The target is a DNA-binding response regulator from Pseudomonadota, possibly a single domain of the full protein.

Target sequence: MVPLSNAEFRLLRVFLERPHRVLSREQLLDAARGRSIEAFDRSIDLLVSRLRQKLGDDPKNPQLIKTVRGEGYLFDARELG

Starting antibody Fv, numbered sequentially along each chain: VH: EVKLVESGGGLVQPGGSRKLSCAASGFIALLIKFAWVRQAPGKGPEWVAFIRLLFDVIYYADTVTGRFTISRENAKNTLYLEMSSLRSEDTAMYYCARTNRGRIRRAYLEYWGQGTSVTVSS VL: DVVMTQTPLSLPVSLGDQASISCRSSQSLLDDDGNNVLHWYLQKPGQSPKLLIYKASNRASGVPDRFSGSGSGTDFTLKISRVEAEDLGVYFCSQTFNRPQTFGGGTKLEIK

Predicted structure:
């Protein structure tokens, strides 16, 4: 059974605390890592991809962590029920 | 690819205890739910307990609450059902079943093991 | 708890016949996404249940197209267009709309 890394766990916690809101990559990195984001937008995309995989949220049809093109990600807390 | 193998059934006296195992194979995502479902002879299935692995969210059927405990051993990809204070009405085939990844809310049990039989008889 | 009622209890058929099995729920299974959260399983003799249809009408992987599901709300039907020997066994409907998940009592499909 799959463990989360510290970064993945922090990212999941950010989503759990801010459900049903579109969160930008900068907002996610700031909240998950505790510092300002300068350069690595792709590091958030990689973390979301790893988190989706470990949770079992299908990256081709995500139900829990949804991509909002050009804006960021949205957590649909209904999917935890 | 996905396989579930139950074990630990057998004959037990009323008031006795038994621990069932469900060995799971394959990748097991954290939102996967596992259920113990039992089926008495000639009857429909009855869910007994389930666990969502993320945060170990556990529910029990009213008929078994306080007597049955679900647990897991991550290193072995194994779920357990500890049954105590067994009664004749607990006699059934016990199945381990799980959901599929990619479907989270109101997910259905897609993969089932072959079952292990528990008979409670004096 | 949501009560699932199946009819008939036993359905004798000849091979090649069409078969129709009914499932009724004590409350609507239609969710806010428009899905009917009702599933069908087949349990062949000596085997565990195997998923046939999910969400009322979607065939599971590997299920032949002679199986079809229909219905909405509280009334659901499983049809087999031409029964084959491998289709014999007990059919169960099940809902995952509300906790706890519940099952029907079963319909035994058997040869006349």
């Amino acid at each position: 059974m799959v463990p989360l890394s510290n970064a993945e766990f922090r990212l999941l916690r950010v989503f759990l605390e801010r459900p049903h809101r579109v969160l930008s990559r900068e907002q996610l990195l700031d909240a998950a890592r505790g510092r300002s984001i300068e350069a690595f937008d792709r590091s958030i995309d990689l973390l979301v991809s790893r988190l989706r995989q470990k949770l079992g949220d299908d990256p081709k049809n995500p139900q829990l962590i949804k991509t909002v093109r050009g804006e960021g990600y949205l957590f649909d807390a209904r999917e935890l029920g | 690819e996905v396989k579930l193998v139950e074990s630990g059934g057998g004959l037990v006296q009323p008031g006795g205890s038994r621990k069932l195992s469900c060995a799971a194979s394959g990748f097991i995502a954290l939102l996967i739910k596992f259920a113990w479902v039992r089926q008495a002879p000639g009857k429909g299935p009855e869910w007994v307990a389930f666990i969502r692995l993320l945060f170990d969210v556990i529910y029990y059927a009213d008929t078994v609450t306080g007597r049955f405990t679900i647990s897991r051993e991550n290193a072995k990809n194994t779920l357990y059902l500890e049954m105590s204070s067994l009664r004749s009405e607990d006699t059934a085939m016990y199945y381990c079943a799980r959901t599929n990844r990619g479907r989270i809310r109101r997910a259905y049990l897609e993969y089932w093991g072959q079952g292990t039989s528990v008979t409670v008889s004096s | 708890d949501v009560v699932m009622t199946q009819t008939p209890l036993s359905l004798p058929v000849s091979l090649g016949d069409q078969a129709s099995i009914s499932c009724r729920s004590s409350q609507s299974l239609l969710d806010d996404d428009g899905n009917n959260v009702l599933h069908w399983y087949l349990q062949k003799p000596g085997q565990s249940p195997k998923l046939l249809i999910y969400k009322a009408s979607n065939r599971a992987s590997g299920v032949p197209d002679r199986f079809s599901g229909s219905g909405s709300g509280t009334d659901f039907t499983l049809k087999i267009s031409r029964v084959e020997a491998e289709d014999l066994g007990v059919y169960f409907c099940s809902q995952t709309f509300n906790r706890p998940q519940t099952f029907g009592g079963g319909t035994k499909l058997e040869i006349k």

Every structure and every effect on binding described here is a computational prediction, not a measurement.

Relative to the starting design, which is the first reference, the replacement VH L31W makes the Fv a poorer predicted binder. L31 in CDR-H1 lies against target L55 and forms a backbone hydrogen bond with it. W31 keeps the bond, but its side chain rests on target L64, E79 and L80 instead. VH I104 picks up target Q63 and L64, while VH L54 loses target L55 and VH R101 loses target G56. The bulky indole may reach new surface at the expense of the fit around target L55. The reference stays.

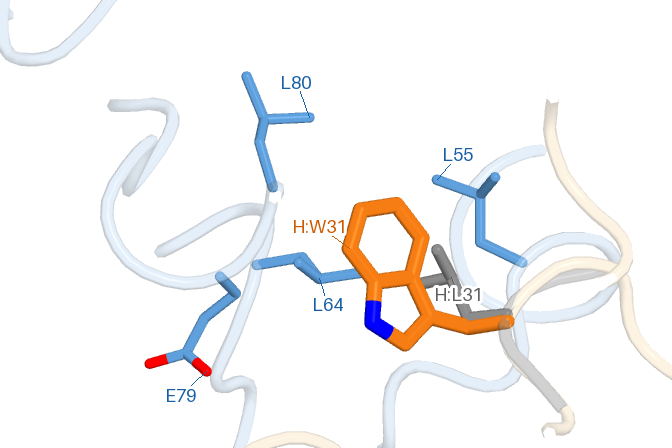
VH L31W beside target L55, L64, E79 and L80, with the old side chain gray, the new one orange and target residues blue. Each close-up shows one of several predicted models, with close polar atoms joined by dashes; the text goes by what most predictions agree on, which may be fewer bonds.

Once VH R52L and VH I104Y are made, the Fv is expected to grip the target more loosely than the reference does. R52 in CDR-H2 hydrogen bonds to the backbone of target L80, whereas L52 has no lasting contact. In CDR-H3, I104 lies against target E79; Y104 instead leans on target G56 and D57 and hydrogen bonds to their backbone. These new bonds apparently do not make up for what is given away, though the cost cannot be assigned to either replacement. Neither is kept.

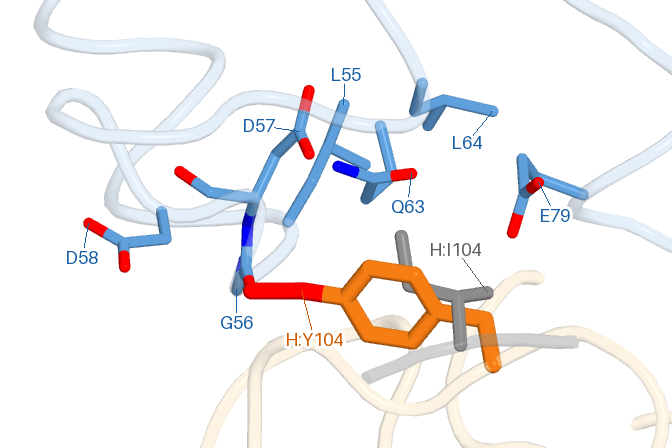
VH I104Y with target L55 to D58, Q63, L64 and E79.

Introduce VH L31T and the prediction is essentially no shift in binding. T31 retains both the backbone bond and the side-chain contact with target L55, and its hydroxyl adds a hydrogen bond to that residue's backbone. Elsewhere, VH I104 gains target L64 and VL D33 loses its salt bridge to target R78. A small polar side chain seems acceptable here when it stays engaged with target L55. With no clear gain, the reference is unchanged.

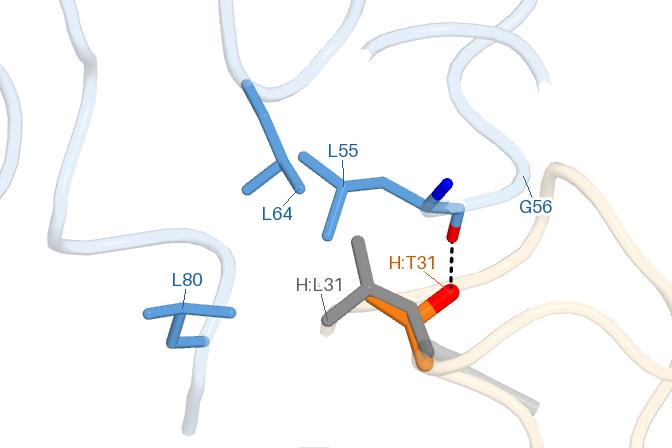
VH L31T with target L55, G56, L64 and L80.

Consider VH L31E together with VL R99G. The computed affinity falls far below that of the reference. This variant cannot be placed reliably on the target, so there are no new contacts to read. R99 in CDR-L3 only grazes target G81 in the reference, while L31 sits against target L55. A carboxylate among the target's leucines is a plausible cause, but glycine could also loosen CDR-L3. Both replacements are dropped.

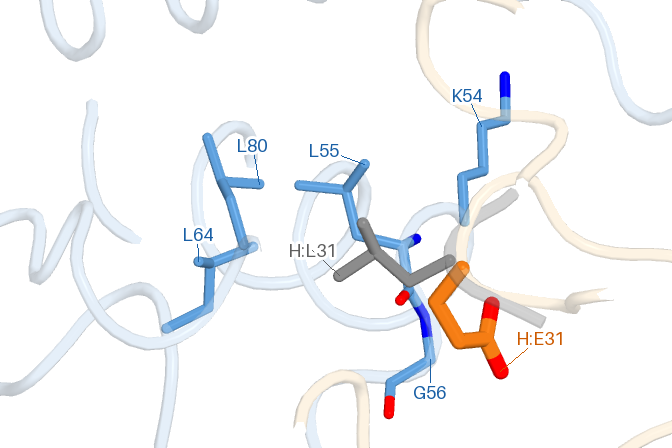
VH L31E with target K54, L55, G56, L64 and L80.

Relative to the reference, VH L30A with VH R103S gives a much poorer predicted binder, and no dependable binding arrangement emerges. In the reference, L30 in CDR-H1 nestles against target L4 and L55 and shares a backbone hydrogen bond with target K54. R103 in CDR-H3 has no persistent contact. Shrinking leucine to a methyl group probably leaves that hydrophobic patch uncovered, although an indirect role for R103 is not excluded. The pair is set aside.

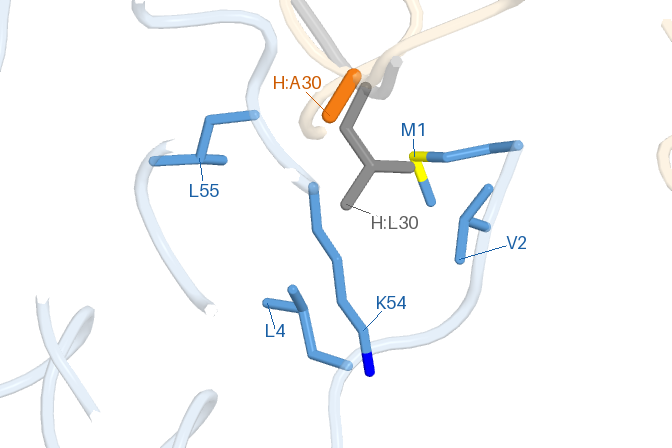
VH L30A with target M1, V2, L4, K54 and L55.

With VH F55R and VH I104H in place, the modelled grip is far looser than that of the reference. F55 in CDR-H2 normally rests on target L16, a helix residue, and I104 on target E79. The variant's position on the target is uncertain, so its contacts cannot explain the result. Both replacements exchange a nonpolar side chain for a more polar one, and arginine looks a poor partner for leucine, but their effects are not separated. Neither is retained.

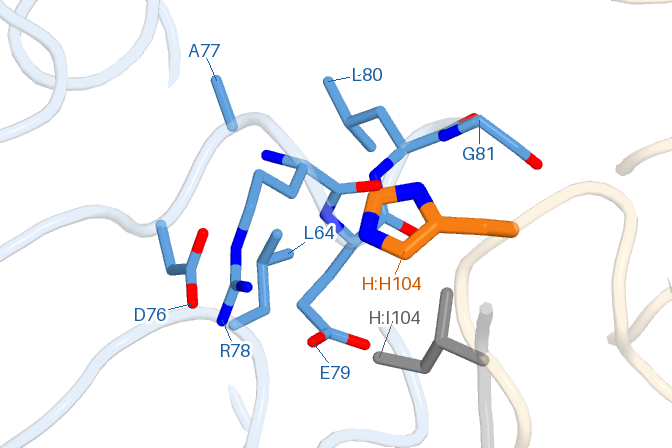
VH I104H, with the variant laid onto the earlier design's pose, near target L64 and D76 to G81.

Introduce VH R52I and predicted binding stays about where it is. The hydrogen bond from R52 to the backbone of target L80 disappears, and I52 makes no regular contact. VH L31 now reaches target L80, while VH L54 loses target L55 and framework VH R72 loses target M1. The arginine's bond therefore appears dispensable in this setting, which hints that I104Y contributes to the decline of the R52L pair. The reference keeps R52.

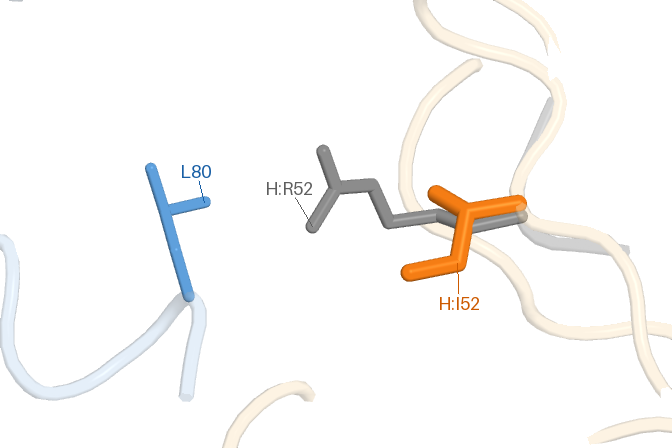
VH R52I beside target L80.

Consider VH L30Y. Relative to the reference, the computed affinity is raised. Y30 preserves the leucine's contacts with target L4 and L55 and its backbone bond with target K54. It also reaches target M1 and adds a backbone bond with target L55, while VH L31 gains target L64. VH R72 and N74 let go of target M1, and the salt bridge from VL D33 to target R78 is lost. The broad ring probably covers the nonpolar patch more fully, outweighing those losses. This variant becomes the reference.

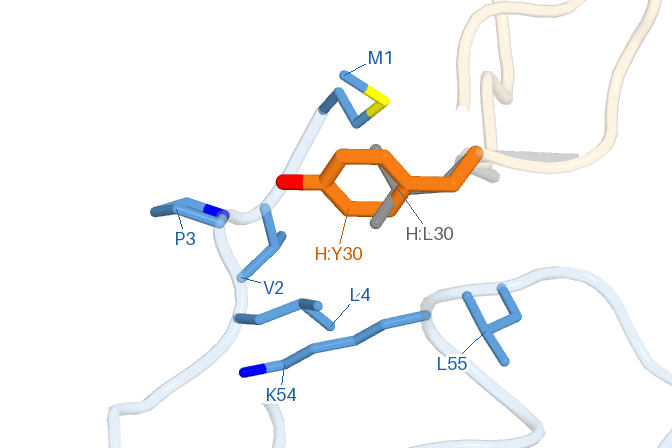
VH L30Y with target M1 to L4, K54 and L55.

Against the new reference, VH R105N yields a roughly equivalent predicted binder. R105 in CDR-H3 lies along target R78 and E79, with its backbone hydrogen bonded to the glutamate and its positive charge close to that of the target arginine. N105 keeps the bond and the contact with target E79 but no longer meets target R78. Relief from repulsion may offset the lost contact, or the backbone may simply matter more than the side chain. R105 stays.

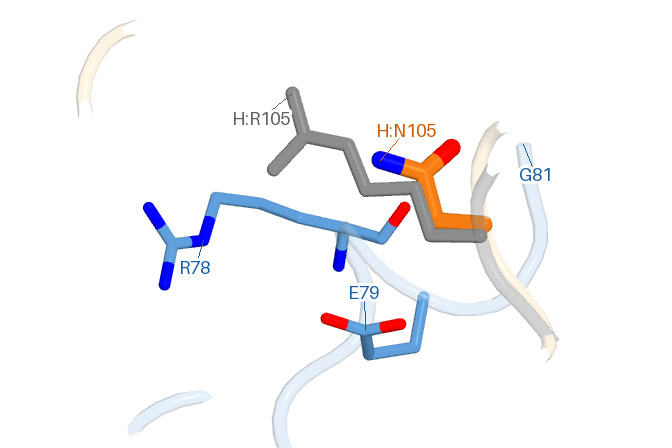
VH R105N with target R78, E79 and G81.

Once VH Y30N and VH R52T are made, the Fv is expected to hold the target far more loosely than the reference does. No trustworthy placement is found. The variant gives up the ring that covers target M1, L4 and L55, along with the arginine that both touches and hydrogen bonds to target L80. Since R52I is tolerated in the starting design, the small polar N30 is the likelier cause, though it is not tested alone. The reference stands.

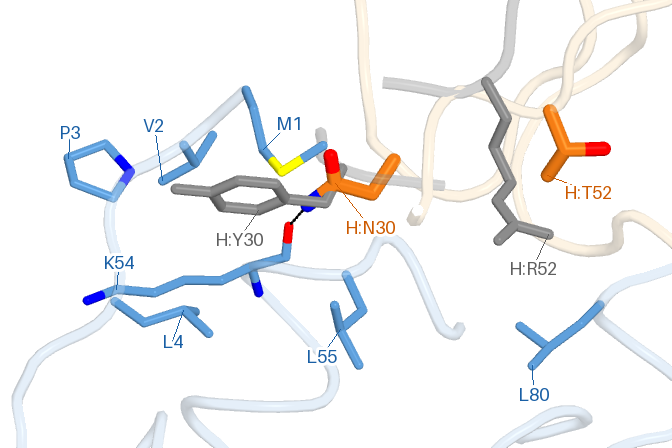
VH Y30N and VH R52T with target M1 to L4, K54, L55 and L80.

Introduce VH R52E and the result is a predicted decline in binding. E52 merely brushes target L80, without the arginine's closer contact or its hydrogen bond. VL D33 also ends up near the like-charged target E79. Because uncharged isoleucine loses the same bond at no clear cost in the starting design, the trouble may be the added negative charge, close to the target's acidic C-terminal end. The replacement is not kept.

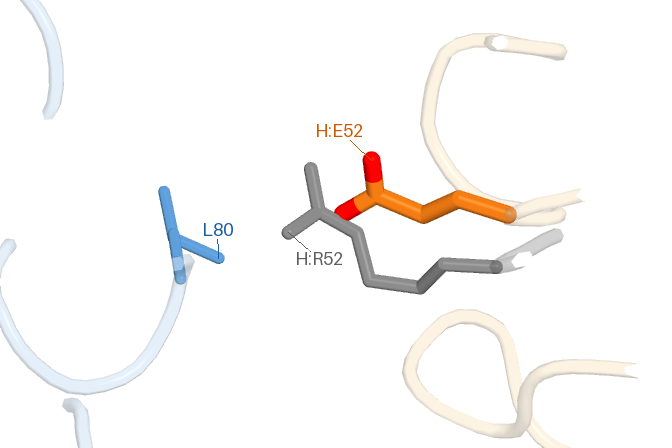
VH R52E beside target L80.

Consider VH Y30I. The modelled affinity drops far below that of the reference, and the Fv no longer settles into a reliable position. The tyrosine's contacts with target M1, L4 and L55 have no identifiable successors. Leucine is accommodated here in the starting design, so hydrophobicity alone seems insufficient. Isoleucine branches right next to the backbone, which may spoil the fit or disturb the backbone bonds to target K54 and L55. Y30 is retained.

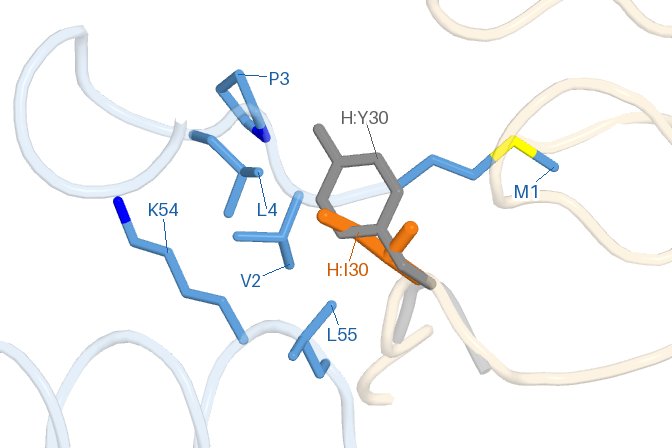
VH Y30I with target M1 to L4, K54 and L55.

Relative to the reference, VH Y30D makes the Fv a much poorer predicted binder. Again the complex is too uncertain for its contacts to be read. Aspartate is short and charged, so it would probably pay to shed water while covering little of target M1, L4 and L55. Any attraction to nearby target K54 does not appear to compensate. The reference is unchanged.

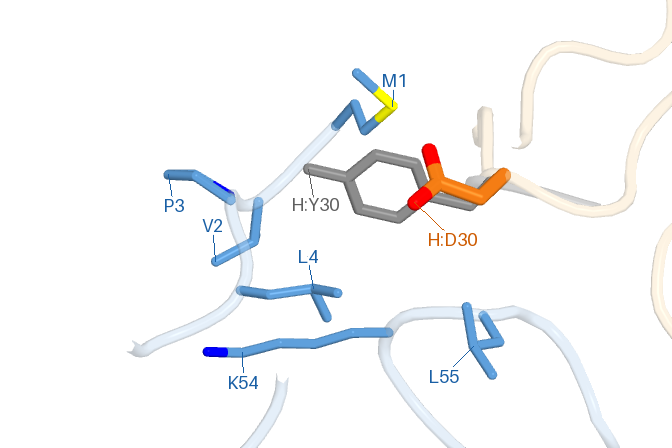
VH Y30D with target M1 to L4, K54 and L55.

Once VH F55L and VL R99S are made, the computed grip is looser than that of the reference. F55 rests on target L16, and in this reference VL R99 hydrogen bonds to the backbone of target G81. Neither shorter side chain holds a contact. VH I28 and N77 engage target M1, while VH R105 loses its contact with the side of target R78. Lost reach at either site, or both, could explain the decline. The pair is dropped.

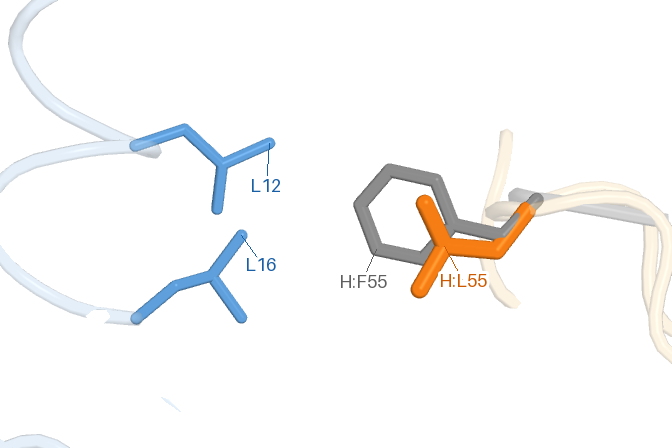
VH F55L with target L12 and L16.

Introduce VH Y30H with VH G102R and a large decline in binding is predicted. H30 still covers target M1, L4 and L55, touches target K54 and keeps the backbone bond to it. It adds a hydrogen bond to the backbone of target V2, although the backbone bond with target L55 goes. In CDR-H3, G102 pairs with the backbone of target G56, whereas the backbone of R102 bonds to target Q63 instead. With so much preserved at position 30, suspicion falls on a large side chain disrupting the close approach that glycine allows, but neither replacement is isolated. Both are set aside.

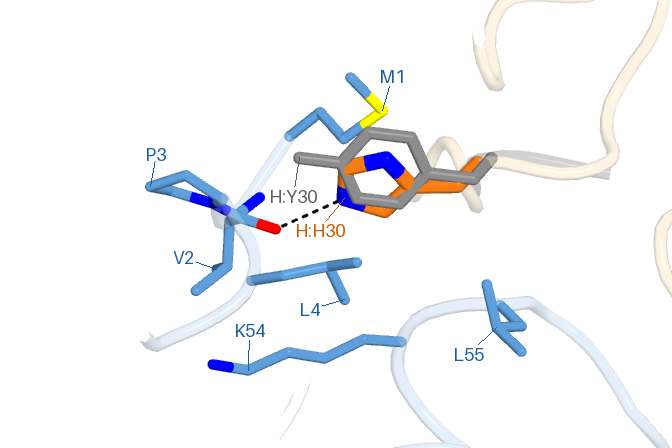
VH Y30H with target M1 to L4, K54 and L55.

Consider VH L31M together with VH R101L. The predicted affinity is raised above that of the reference. M31 keeps the backbone bond with target L55 and the contacts with target L55 and L64, and extends to target L80. L101 in CDR-H3, like the arginine before it, only skims target G56. VH A29 gains target L55, the backbone of VH G102 bonds to target Q63, and VH Y30 gains contact with target K54 while losing its backbone bond with target L55. Flexible methionine may reach the more distant leucine without abandoning target L55 as tryptophan does, though removing the charge at position 101 could also help. Both replacements are carried forward.

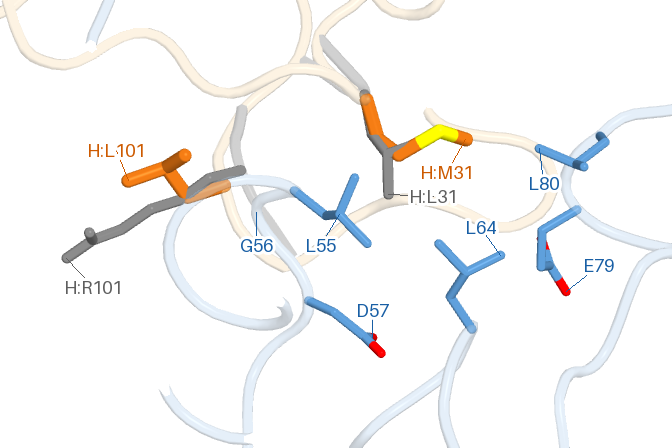
VH L31M and VH R101L with target L55, G56, D57, L64, E79 and L80.

The best design overall carries VH L30Y, L31M and R101L. It is predicted to bind far better than the starting design, with moderate confidence in the modelled interface.

Final sequence: VH: EVKLVESGGGLVQPGGSRKLSCAASGFIAYMIKFAWVRQAPGKGPEWVAFIRLLFDVIYYADTVTGRFTISRENAKNTLYLEMSSLRSEDTAMYYCARTNLGRIRRAYLEYWGQGTSVTVSS VL: DVVMTQTPLSLPVSLGDQASISCRSSQSLLDDDGNNVLHWYLQKPGQSPKLLIYKASNRASGVPDRFSGSGSGTDFTLKISRVEAEDLGVYFCSQTFNRPQTFGGGTKLEIK

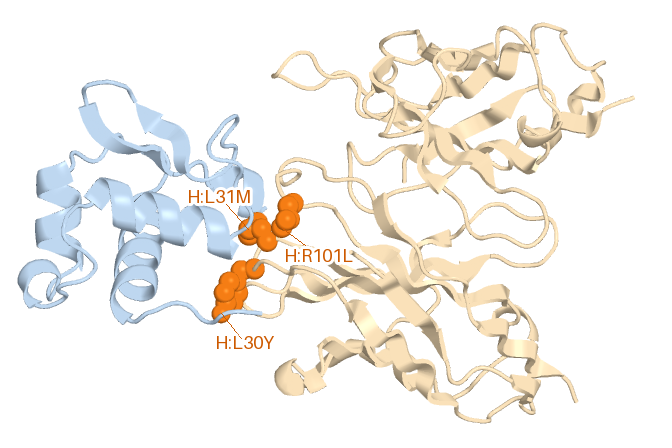
The whole final complex, with the target pale blue, the binder pale orange and the side chains that differ from the start shown as orange spheres.

The predictions favor a binder that covers the target's nonpolar surface around L55 while pairing with the backbone of target K54, L55 and G56. VH position 30 is the most clearly sensitive. Tyrosine does best there, spanning target M1, L4, K54 and L55, and leucine is workable. Isoleucine and aspartate are strongly disfavored, and variants containing alanine, asparagine or histidine also fare badly, each alongside another replacement. At VH position 31, the favored side chains stay on target L55: leucine, threonine or, paired with VH L101, methionine, which also reaches target L64 and L80. Tryptophan is best avoided there, and probably glutamate too.

Around this core, the predictions support keeping VH F55 against target L16, VH G102 beside target G56, and VH I104 against target D57, Q63, L64 and E79, although these positions are only changed in pairs. VL D32 still forms its salt bridge with target R78 in the final design, but is never tested. VH position 105 accepts arginine or asparagine, both with a backbone bond to target E79. VH position 52 accepts arginine or isoleucine, and a negative charge there is predicted to weaken binding.